# Interface mutations in a minibinder against a bacterial nucleotidyltransferase

A surface that mixes hydrophobic side chains, exposed backbone and charged groups requires a binder to bury nonpolar atoms without leaving polar ones unpaired. This site on a bacterial nucleotidyltransferase posed that problem for an 83-residue minibinder. All structures were modelled, and every effect on binding was predicted from them rather than measured.

Target sequence: MNRERIKEIYLDYKKALERLKAALNEDTAKGSIIVDGTIQRFEFCFELAWKLAKALLSFGGIEAGTPRMVVKEAHQANLIKDGQGWIDMLEDRNKTSHIYDEKQALRIYKKIKGSHFKLLSNFCKAVDTDAL

Starting binder: GFLEQLEGLSNRQKARVFEREWLRYLARMARKAAEEGPLSPADQRAVRKASRLFIQFVVIGPKLKSKEQREQILRELEEILNQ

Predicted complex (target, then binder):
């Protein structure tokens, strides 16, 4: 994985985080579309996060083929600090494919707002783009 | 030695020396595997540890590590390089 490709993923990730943050600042009383849009943006952020982590691990000579393996290896390399929080986030990401009602959507939304966004934001800040 | 090469260098310069020595180590271990057969479990652990140290020192931003943490990472790489 070359430095230029990592920088491209990083910039996309940063933009996706900005969009997720904007959705989290909206008033959910405006309608269920705010909750649904937030979940969609979270899905995209998580996809970019694990791809960025995979690329950084590969840059350092560590290969991992699945999101779960990437989280494990990234934690062992101190690239992410809260391994259990990232596993919880992965589990919630997997649940987004099976949301059947507004109660489930709101539960995941609250986890994104209360926990997952901070993990994604901290990972973005941890990467030294100048070294790349 | 490795630590002596780092004296007086900025954080960015240290990261470049780290990457250079890590790549040299990986090349040495690749040649060993080609000439002597699959690496021992101990050598495999050392290679994996060296790669994790590279991520910790080079990829993770320097502001997220104390001076003491950075120095420990450098000492650990030196131990591996001197095996």
């Amino acid at each position: 994985m070359n430095r230029e490709r990592i920088k491209e993923i990083y910039l996309d990730y940063k933009k996706a985080l900005e969009r997720l943050k904007a959705a989290l600042n909206e008033d959910t009383a405006k309608g269920s579309i705010i909750v649904d849009g937030t979940i969609q943006r979270f899905e995209f952020c998580f996809e970019l996060a694990w791809k960025l982590a995979k690329a950084l691990l590969s840059f350092g000579g560590i290969e991992a083929g699945t999101p779960r393996m990437v989280v494990k290896e990234a934690h062992q390399a101190n690239l992410i600090k809260d391994g259990q929080g990232w596993i919880d986030m992965l589990e919630d990401r997997n649940k987004t494919s099976h949301i059947y009602d507004e109660k489930q959507a709101l539960r995941i939304y609250k986890k994104i707002k209360g926990s997952h966004f901070k993990l994604l934001s901290n990972f973005c800040k941890a990467v030294d783009t100048d070294a790349l | 030695g490795f630590l002596e090469q780092l004296e007086g260098l900025s954080n960015r310069q240290k990261a470049r020396v780290f990457e250079r020595e890590w790549l040299r180590y990986l090349a040495r271990m690749a040649r060993k595997a080609a000439e002597e057969g699959p690496l021992s479990p101990a050598d495999q652990r050392a290679v994996r540890k060296a790669s994790r140290l590279f991520i910790q020192f080079v990829v993770i931003g320097p502001k997220l590590k104390s001076k003491e943490q950075r120095e420990q990472i450098l000492r650990e790489l030196e131990e591996i390089l001197n095996q």

The binder's third helix and the following loop made most of the contacts, with support from its second helix. Each round mutated the reference, meaning the best design so far, and was compared with it.

Round 1. Ser51Val replaced a third-helix serine that hydrogen-bonded to the backbone of target Gly60 and lay against target Ile62. Predicted affinity decreased sharply. The binder could no longer be placed reliably, perhaps because valine's branched, nonpolar side chain cannot pair with exposed backbone.

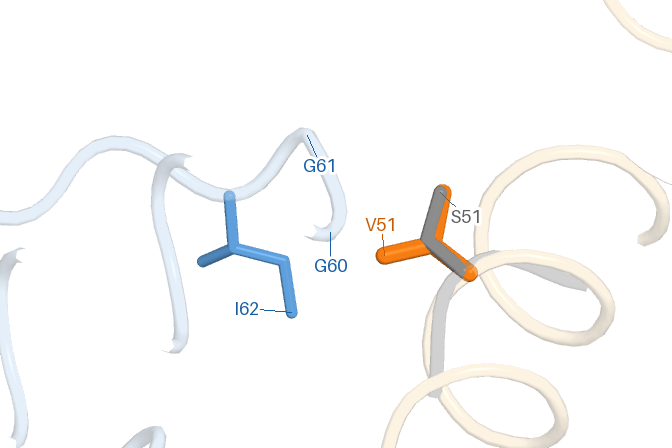
Ser51Val is shown with the old side chain in gray, the new one in orange, and target Gly60, Gly61 and Ile62 in blue. Only one of the repeated predictions is pictured each time, with dashes for its possible hydrogen bonds; the text goes by what most predictions agree on, which may be fewer bonds.

Round 2. Phe54Glu exchanged a third-helix ring, which rested on target Phe59 and Gly60, for a carboxylate. The variant was predicted to bind far more weakly and had no dependable binding mode. A charge was probably costly to bury against this nonpolar patch.

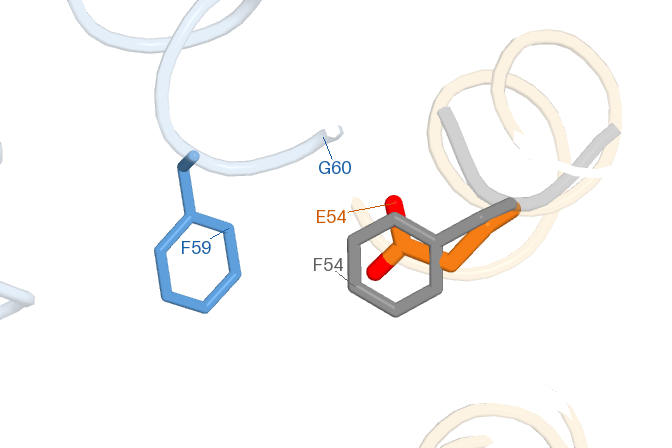
Phe54Glu is shown with target Phe59 and Gly60.

Round 3. Phe54Gly removed the same ring from target Phe59 and Gly60, leaving no side chain. The modelled interaction became much weaker, and the binder's position was again uncertain. Since no charge was added, lost packing seemed a likely cause, although glycine can also destabilize a helix.

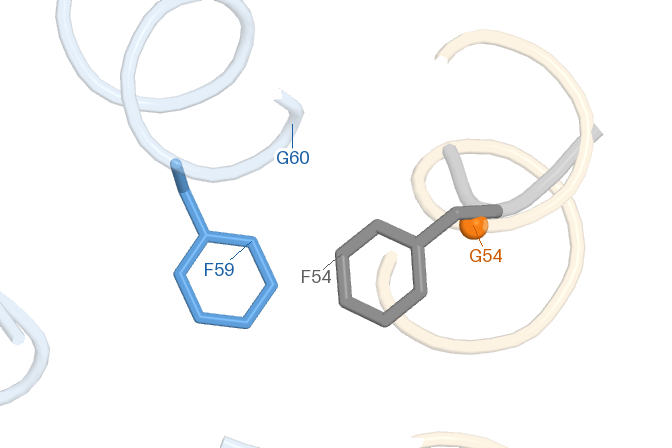
Phe54Gly appears beside target Phe59 and Gly60.

Round 4. Ser51His altered the serine facing target Gly60 and Ile62, while Leu64Met altered a loop residue touching target Ala126. The pair was inferior by the score. Both new residues kept those contacts, and histidine also reached target Gly61, but binder Ile55 lost contact with target Leu57 and Ile62. The ring may have displaced nearby packing, though neither mutation was tested alone.

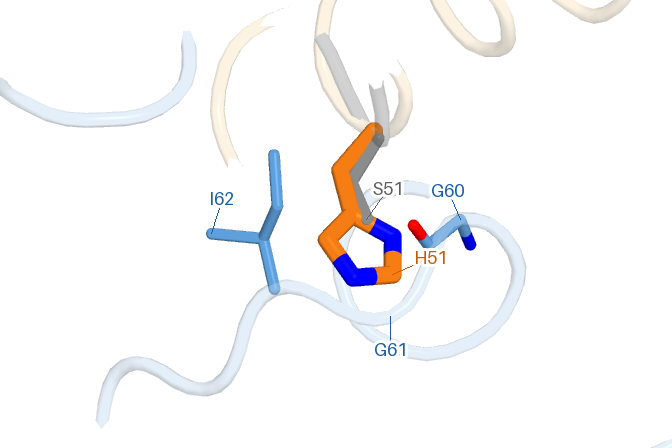
Ser51His is shown with target Gly60, Gly61 and Ile62.

Round 5. Arg52Ala shortened a third-helix arginine that formed a salt bridge with target Glu73, hydrogen-bonded to target Gln76, and lay along Gln76 and Ala77. The mutation was expected to reduce affinity. Alanine only grazed target Ala77, suggesting that it was too short to cover this helix.

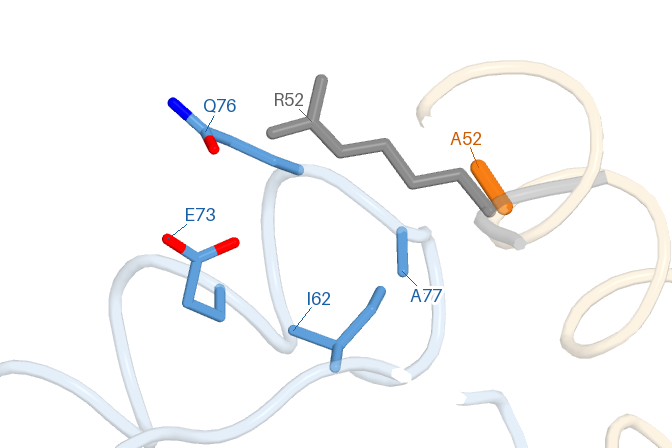
Arg52Ala appears with target Ile62, Glu73, Gln76 and Ala77.

Round 6. Ser51Gln lengthened the side chain at target Gly60 and Ile62, and Gln56Asn shortened a third-helix residue lying against target Ala77 and Asn78. Predicted affinity decreased. Gln51 hydrogen-bonded to the backbone of target Gly61 and, with binder Arg48, contacted target Ile62, whereas Asn56 scarcely reached its partners. Either added bulk at 51 or lost packing at 56 could have been responsible.

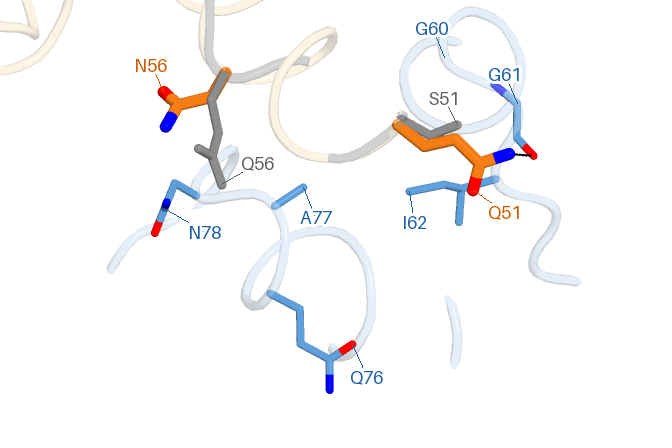
Ser51Gln and Gln56Asn are shown with target Gly60 to Ile62 and Gln76 to Asn78.

Round 7. Val59His changed a residue at the end of the third helix that touched target Leu56 and shared a backbone hydrogen bond with target Asp128. Much weaker binding was predicted, and no well-defined complex emerged. The rigid, polar ring probably fitted this hydrophobic spot poorly.

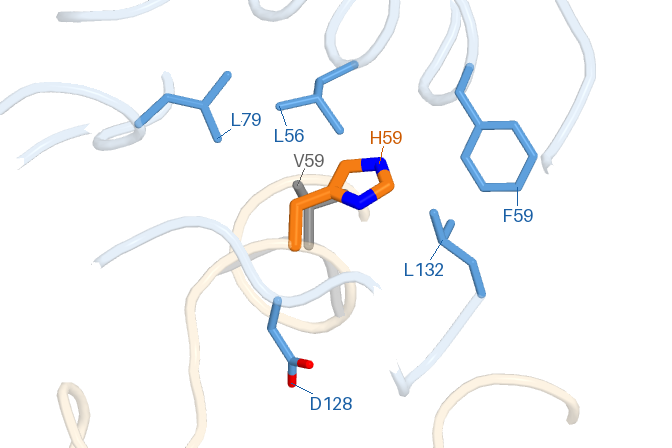
Val59His appears among target Leu56, Phe59, Leu79, Asp128 and Leu132.

Round 8. Gly61Lys added a side chain to the binder loop, where glycine had made only a backbone hydrogen bond with target Ala126. This design was predicted to bind more tightly and replaced the starting binder as the reference. Lysine kept that bond, added one to the backbone of target Lys125, and lay across target Lys125, Val127 and Asp128. These gains apparently outweighed the lost contact between binder Pro62 and target Asp128.

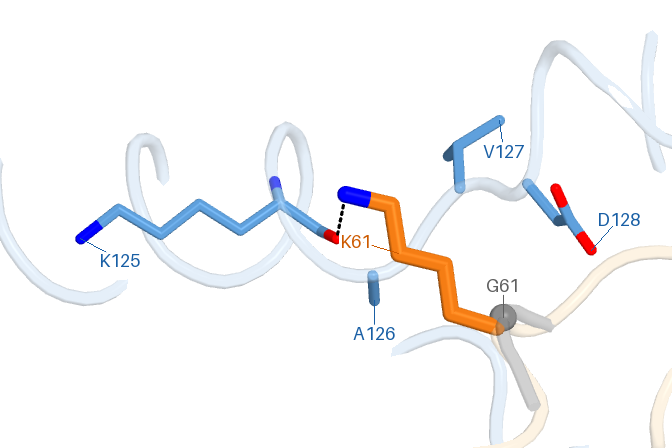
Gly61Lys is shown with target Lys125, Ala126, Val127 and Asp128.

Round 9. Arg52Gln replaced the arginine engaging target Glu73, Gln76 and Ala77, and Ile55Tyr enlarged a third-helix residue nestled among target Leu57, Gly60, Ile62, Ala77 and Leu79. Together they greatly decreased predicted affinity. Tyrosine kept those neighbours and hydrogen-bonded to the backbones of target Leu57 and Gly60, but Gln52 made little contact and binder Ile60 left target Asn78. Crowding by tyrosine and the loss of arginine's contacts were both plausible causes.

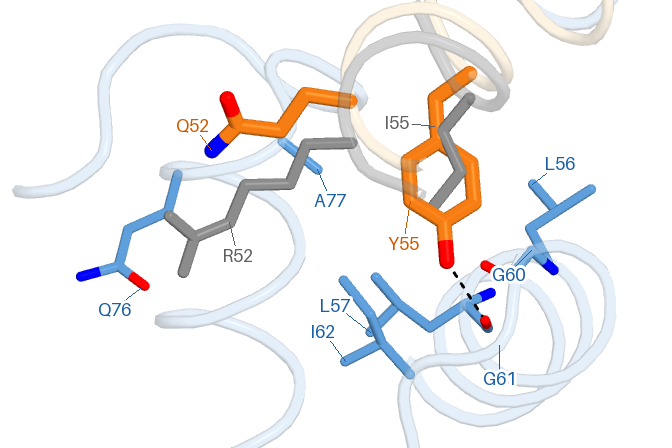
Arg52Gln and Ile55Tyr appear with target residues including Leu57, Gly60, Ile62, Gln76 and Ala77.

Round 10. Arg52His changed the same partner of target Glu73, Gln76 and Ala77, while Gln56Ala trimmed a residue that now only brushed target Gln76 to Asn78. Predicted affinity was essentially unchanged, and neither mutation was kept. Ala56 had no lasting contact, but His52 rested against target Ile62, Gln76 and Ala77, and binder Arg48 gained a hydrogen bond to Gln76. These contacts may have offset the missing salt bridge.

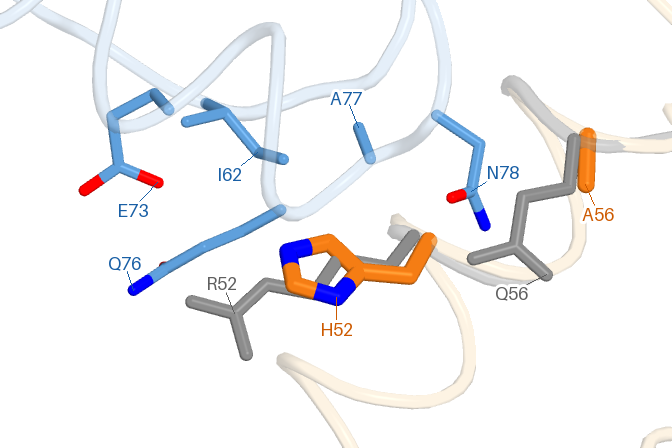
Arg52His and Gln56Ala are shown with target Ile62, Glu73, Gln76, Ala77 and Asn78.

Round 11. Ser51Asn put a short amide in place of the serine bonded to target Gly60 and touching target Ile62. The modelled interaction got stronger, and the mutation was carried forward. Asparagine hydrogen-bonded to the backbone of target Gly61 and covered Gly60 to Ile62, although binder Ile55 lost contact with target Leu57 and Ile62. Glutamine had bonded to the same residue in round 6, so asparagine's compact fit may also have mattered, though that round's second mutation blurred the comparison.

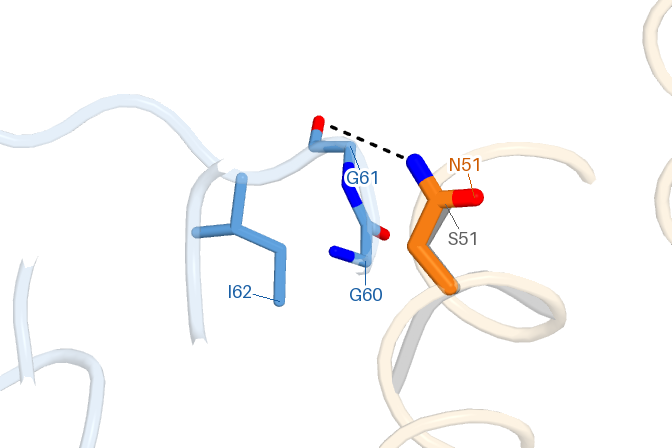
Ser51Asn appears beside target Gly60, Gly61 and Ile62.

Round 12. Val59Leu extended the residue that touched target Leu56 and paired with the backbone of target Asp128. The variant was comparable by the score and was not adopted. Leucine kept both contacts and reached target Phe59, while binder Ile55 regained target Leu57 and Ile62. The site seemed to tolerate a larger aliphatic group without rewarding it.

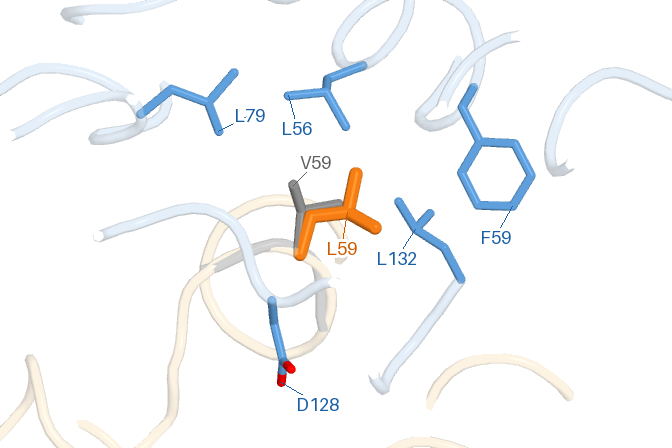
Val59Leu is shown among target Leu56, Phe59, Leu79, Asp128 and Leu132.

Round 13. Phe54Trp enlarged the ring covering target Phe59 and Gly60. A large decrease in predicted affinity followed. Tryptophan retained both partners and added target Leu132, and binder Lys61 settled against target Ala126, but binder Ile55 came off target Gly60. The indole may have wedged the helix outward, though the contacts hardly explained so large an effect.

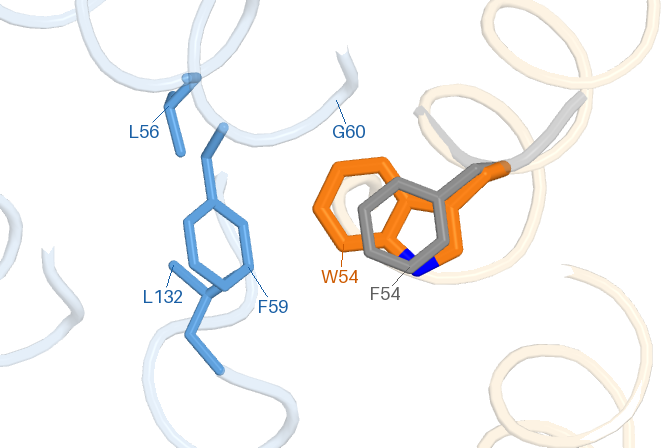
Phe54Trp appears with target Leu56, Phe59, Gly60 and Leu132.

Round 14. Arg12Tyr replaced a second-helix arginine that, in this reference, made only glancing contact with target Asp130. The modelled interaction stayed about as strong, so arginine was retained. Tyrosine leaned on target Ala131 instead, probably trading one minor contact for another.

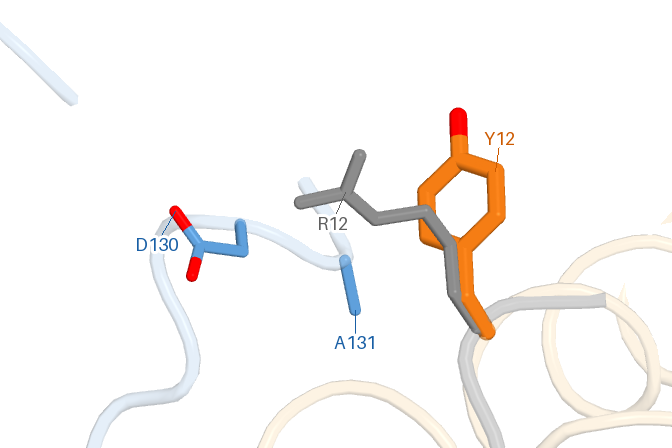
Arg12Tyr is shown with target Asp130 and Ala131.

Round 15. Glu19Phe and Trp22Phe changed two second-helix residues, the first salt-bridged to target Arg3 and the second lying over target Gly60. The double mutant was predicted to bind more weakly. Phe19 met target Phe59, but Phe22 hardly reached Gly60, and binder Ile55 lost that glycine. Binder Asn51 switched its hydrogen bond from target Gly61 to Gly60. Losing the salt bridge, the cover over Gly60, or both could have accounted for the result.

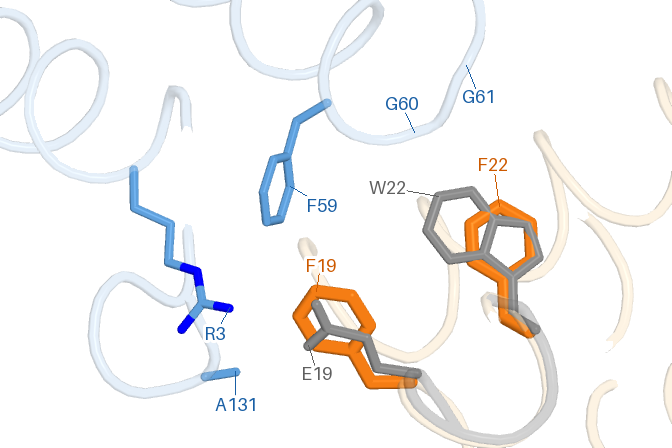
Glu19Phe and Trp22Phe appear with target Arg3, Phe59, Gly60, Gly61 and Ala131.

Round 16. Ile55Leu altered the residue touching target Gly60, Ala77 and Leu79, and Val59Met altered the one at target Leu56 and Asp128. Predicted affinity held roughly level, and the reference stood. Leu55 added target Leu57, Met59 added target Phe59, and binder Gln56 hydrogen-bonded to target Asn78. These gains may have been balanced by binder Asn51 and Ile60 losing packing against target Gly61 and Asn78, respectively.

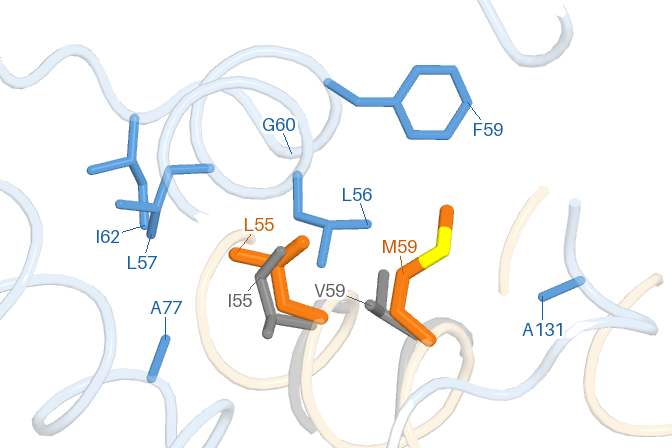
Ile55Leu and Val59Met are shown with target residues including Leu56, Leu57, Phe59, Gly60 and Ala77.

Round 17. Asn11His changed a second-helix residue with no persistent target contact, and Val59Leu again replaced the valine at target Leu56 and Asp128. The combination was expected to enhance affinity and became the reference. Leucine reproduced the contacts of round 12, His11 just brushed target Asp128, and binder Lys65 no longer sat near the like charge of target Lys81. Because Val59Leu alone had been neutral, the gain appeared to require His11, possibly together with leucine. The contacts left the reason unclear, as the lysines had also separated in round 16 without benefit.

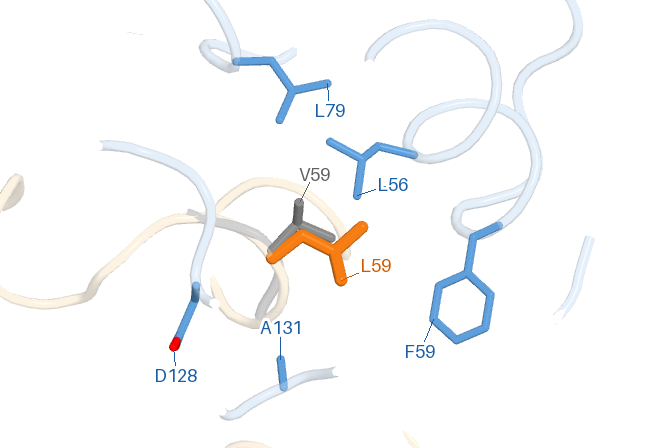
Val59Leu appears among target Leu56, Phe59, Leu79, Asp128 and Ala131.

Round 18. Asn51Tyr and Lys61Leu replaced two side chains that hydrogen-bonded to target backbone, at Gly61 and Lys125 respectively. The variant was far inferior by the score and yielded no trustworthy arrangement of the complex. Tyrosine may have been too bulky, and leucine could not supply lysine's side-chain bond, but their effects were not separated.

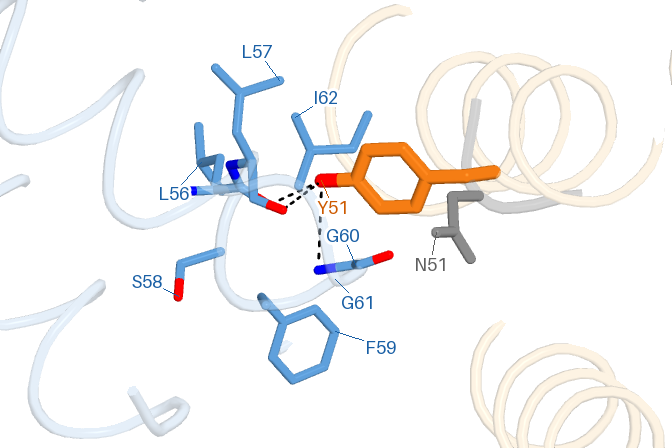
Asn51Tyr is shown with target Leu56 through Ile62.

The best design came from round 17 and carried Asn11His, Ser51Asn, Val59Leu and Gly61Lys. It was predicted to bind far more tightly than the starting binder, and its interface was modelled with confidence.

Final binder: GFLEQLEGLSHRQKARVFEREWLRYLARMARKAAEEGPLSPADQRAVRKANRLFIQFVLIKPKLKSKEQREQILRELEEILNQ

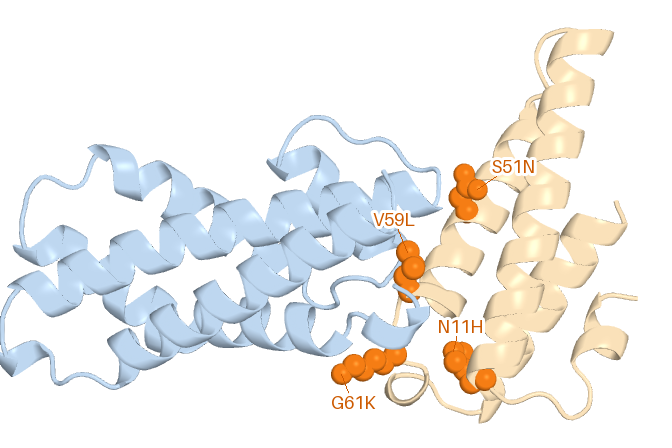
The final complex is shown with the target in pale blue, the binder in pale orange, and side chains that differ from the start as orange spheres.

Overall, the predictions favored a closely fitted hydrophobic core on the binder's third helix: phenylalanine at 54 over target Phe59 and Gly60, with aliphatic residues at 55 and 59. Around it they favored side chains that both packed and hydrogen-bonded to target backbone, namely a compact asparagine at binder position 51 and a long lysine at 61. They also supported keeping binder Glu19 and Trp22, which were tested only together, and a residue at 52 large enough to cover target Gln76 and Ala77. At the binder's edge, His11 helped alongside Leu59, and position 12 accepted arginine or tyrosine.

The predictions disfavored valine at binder position 51, alanine at 52, histidine at 59, and charge, truncation or extra bulk at 54. Larger residues at 51 and tyrosine at 55 also looked best avoided, although that evidence came only from paired mutations.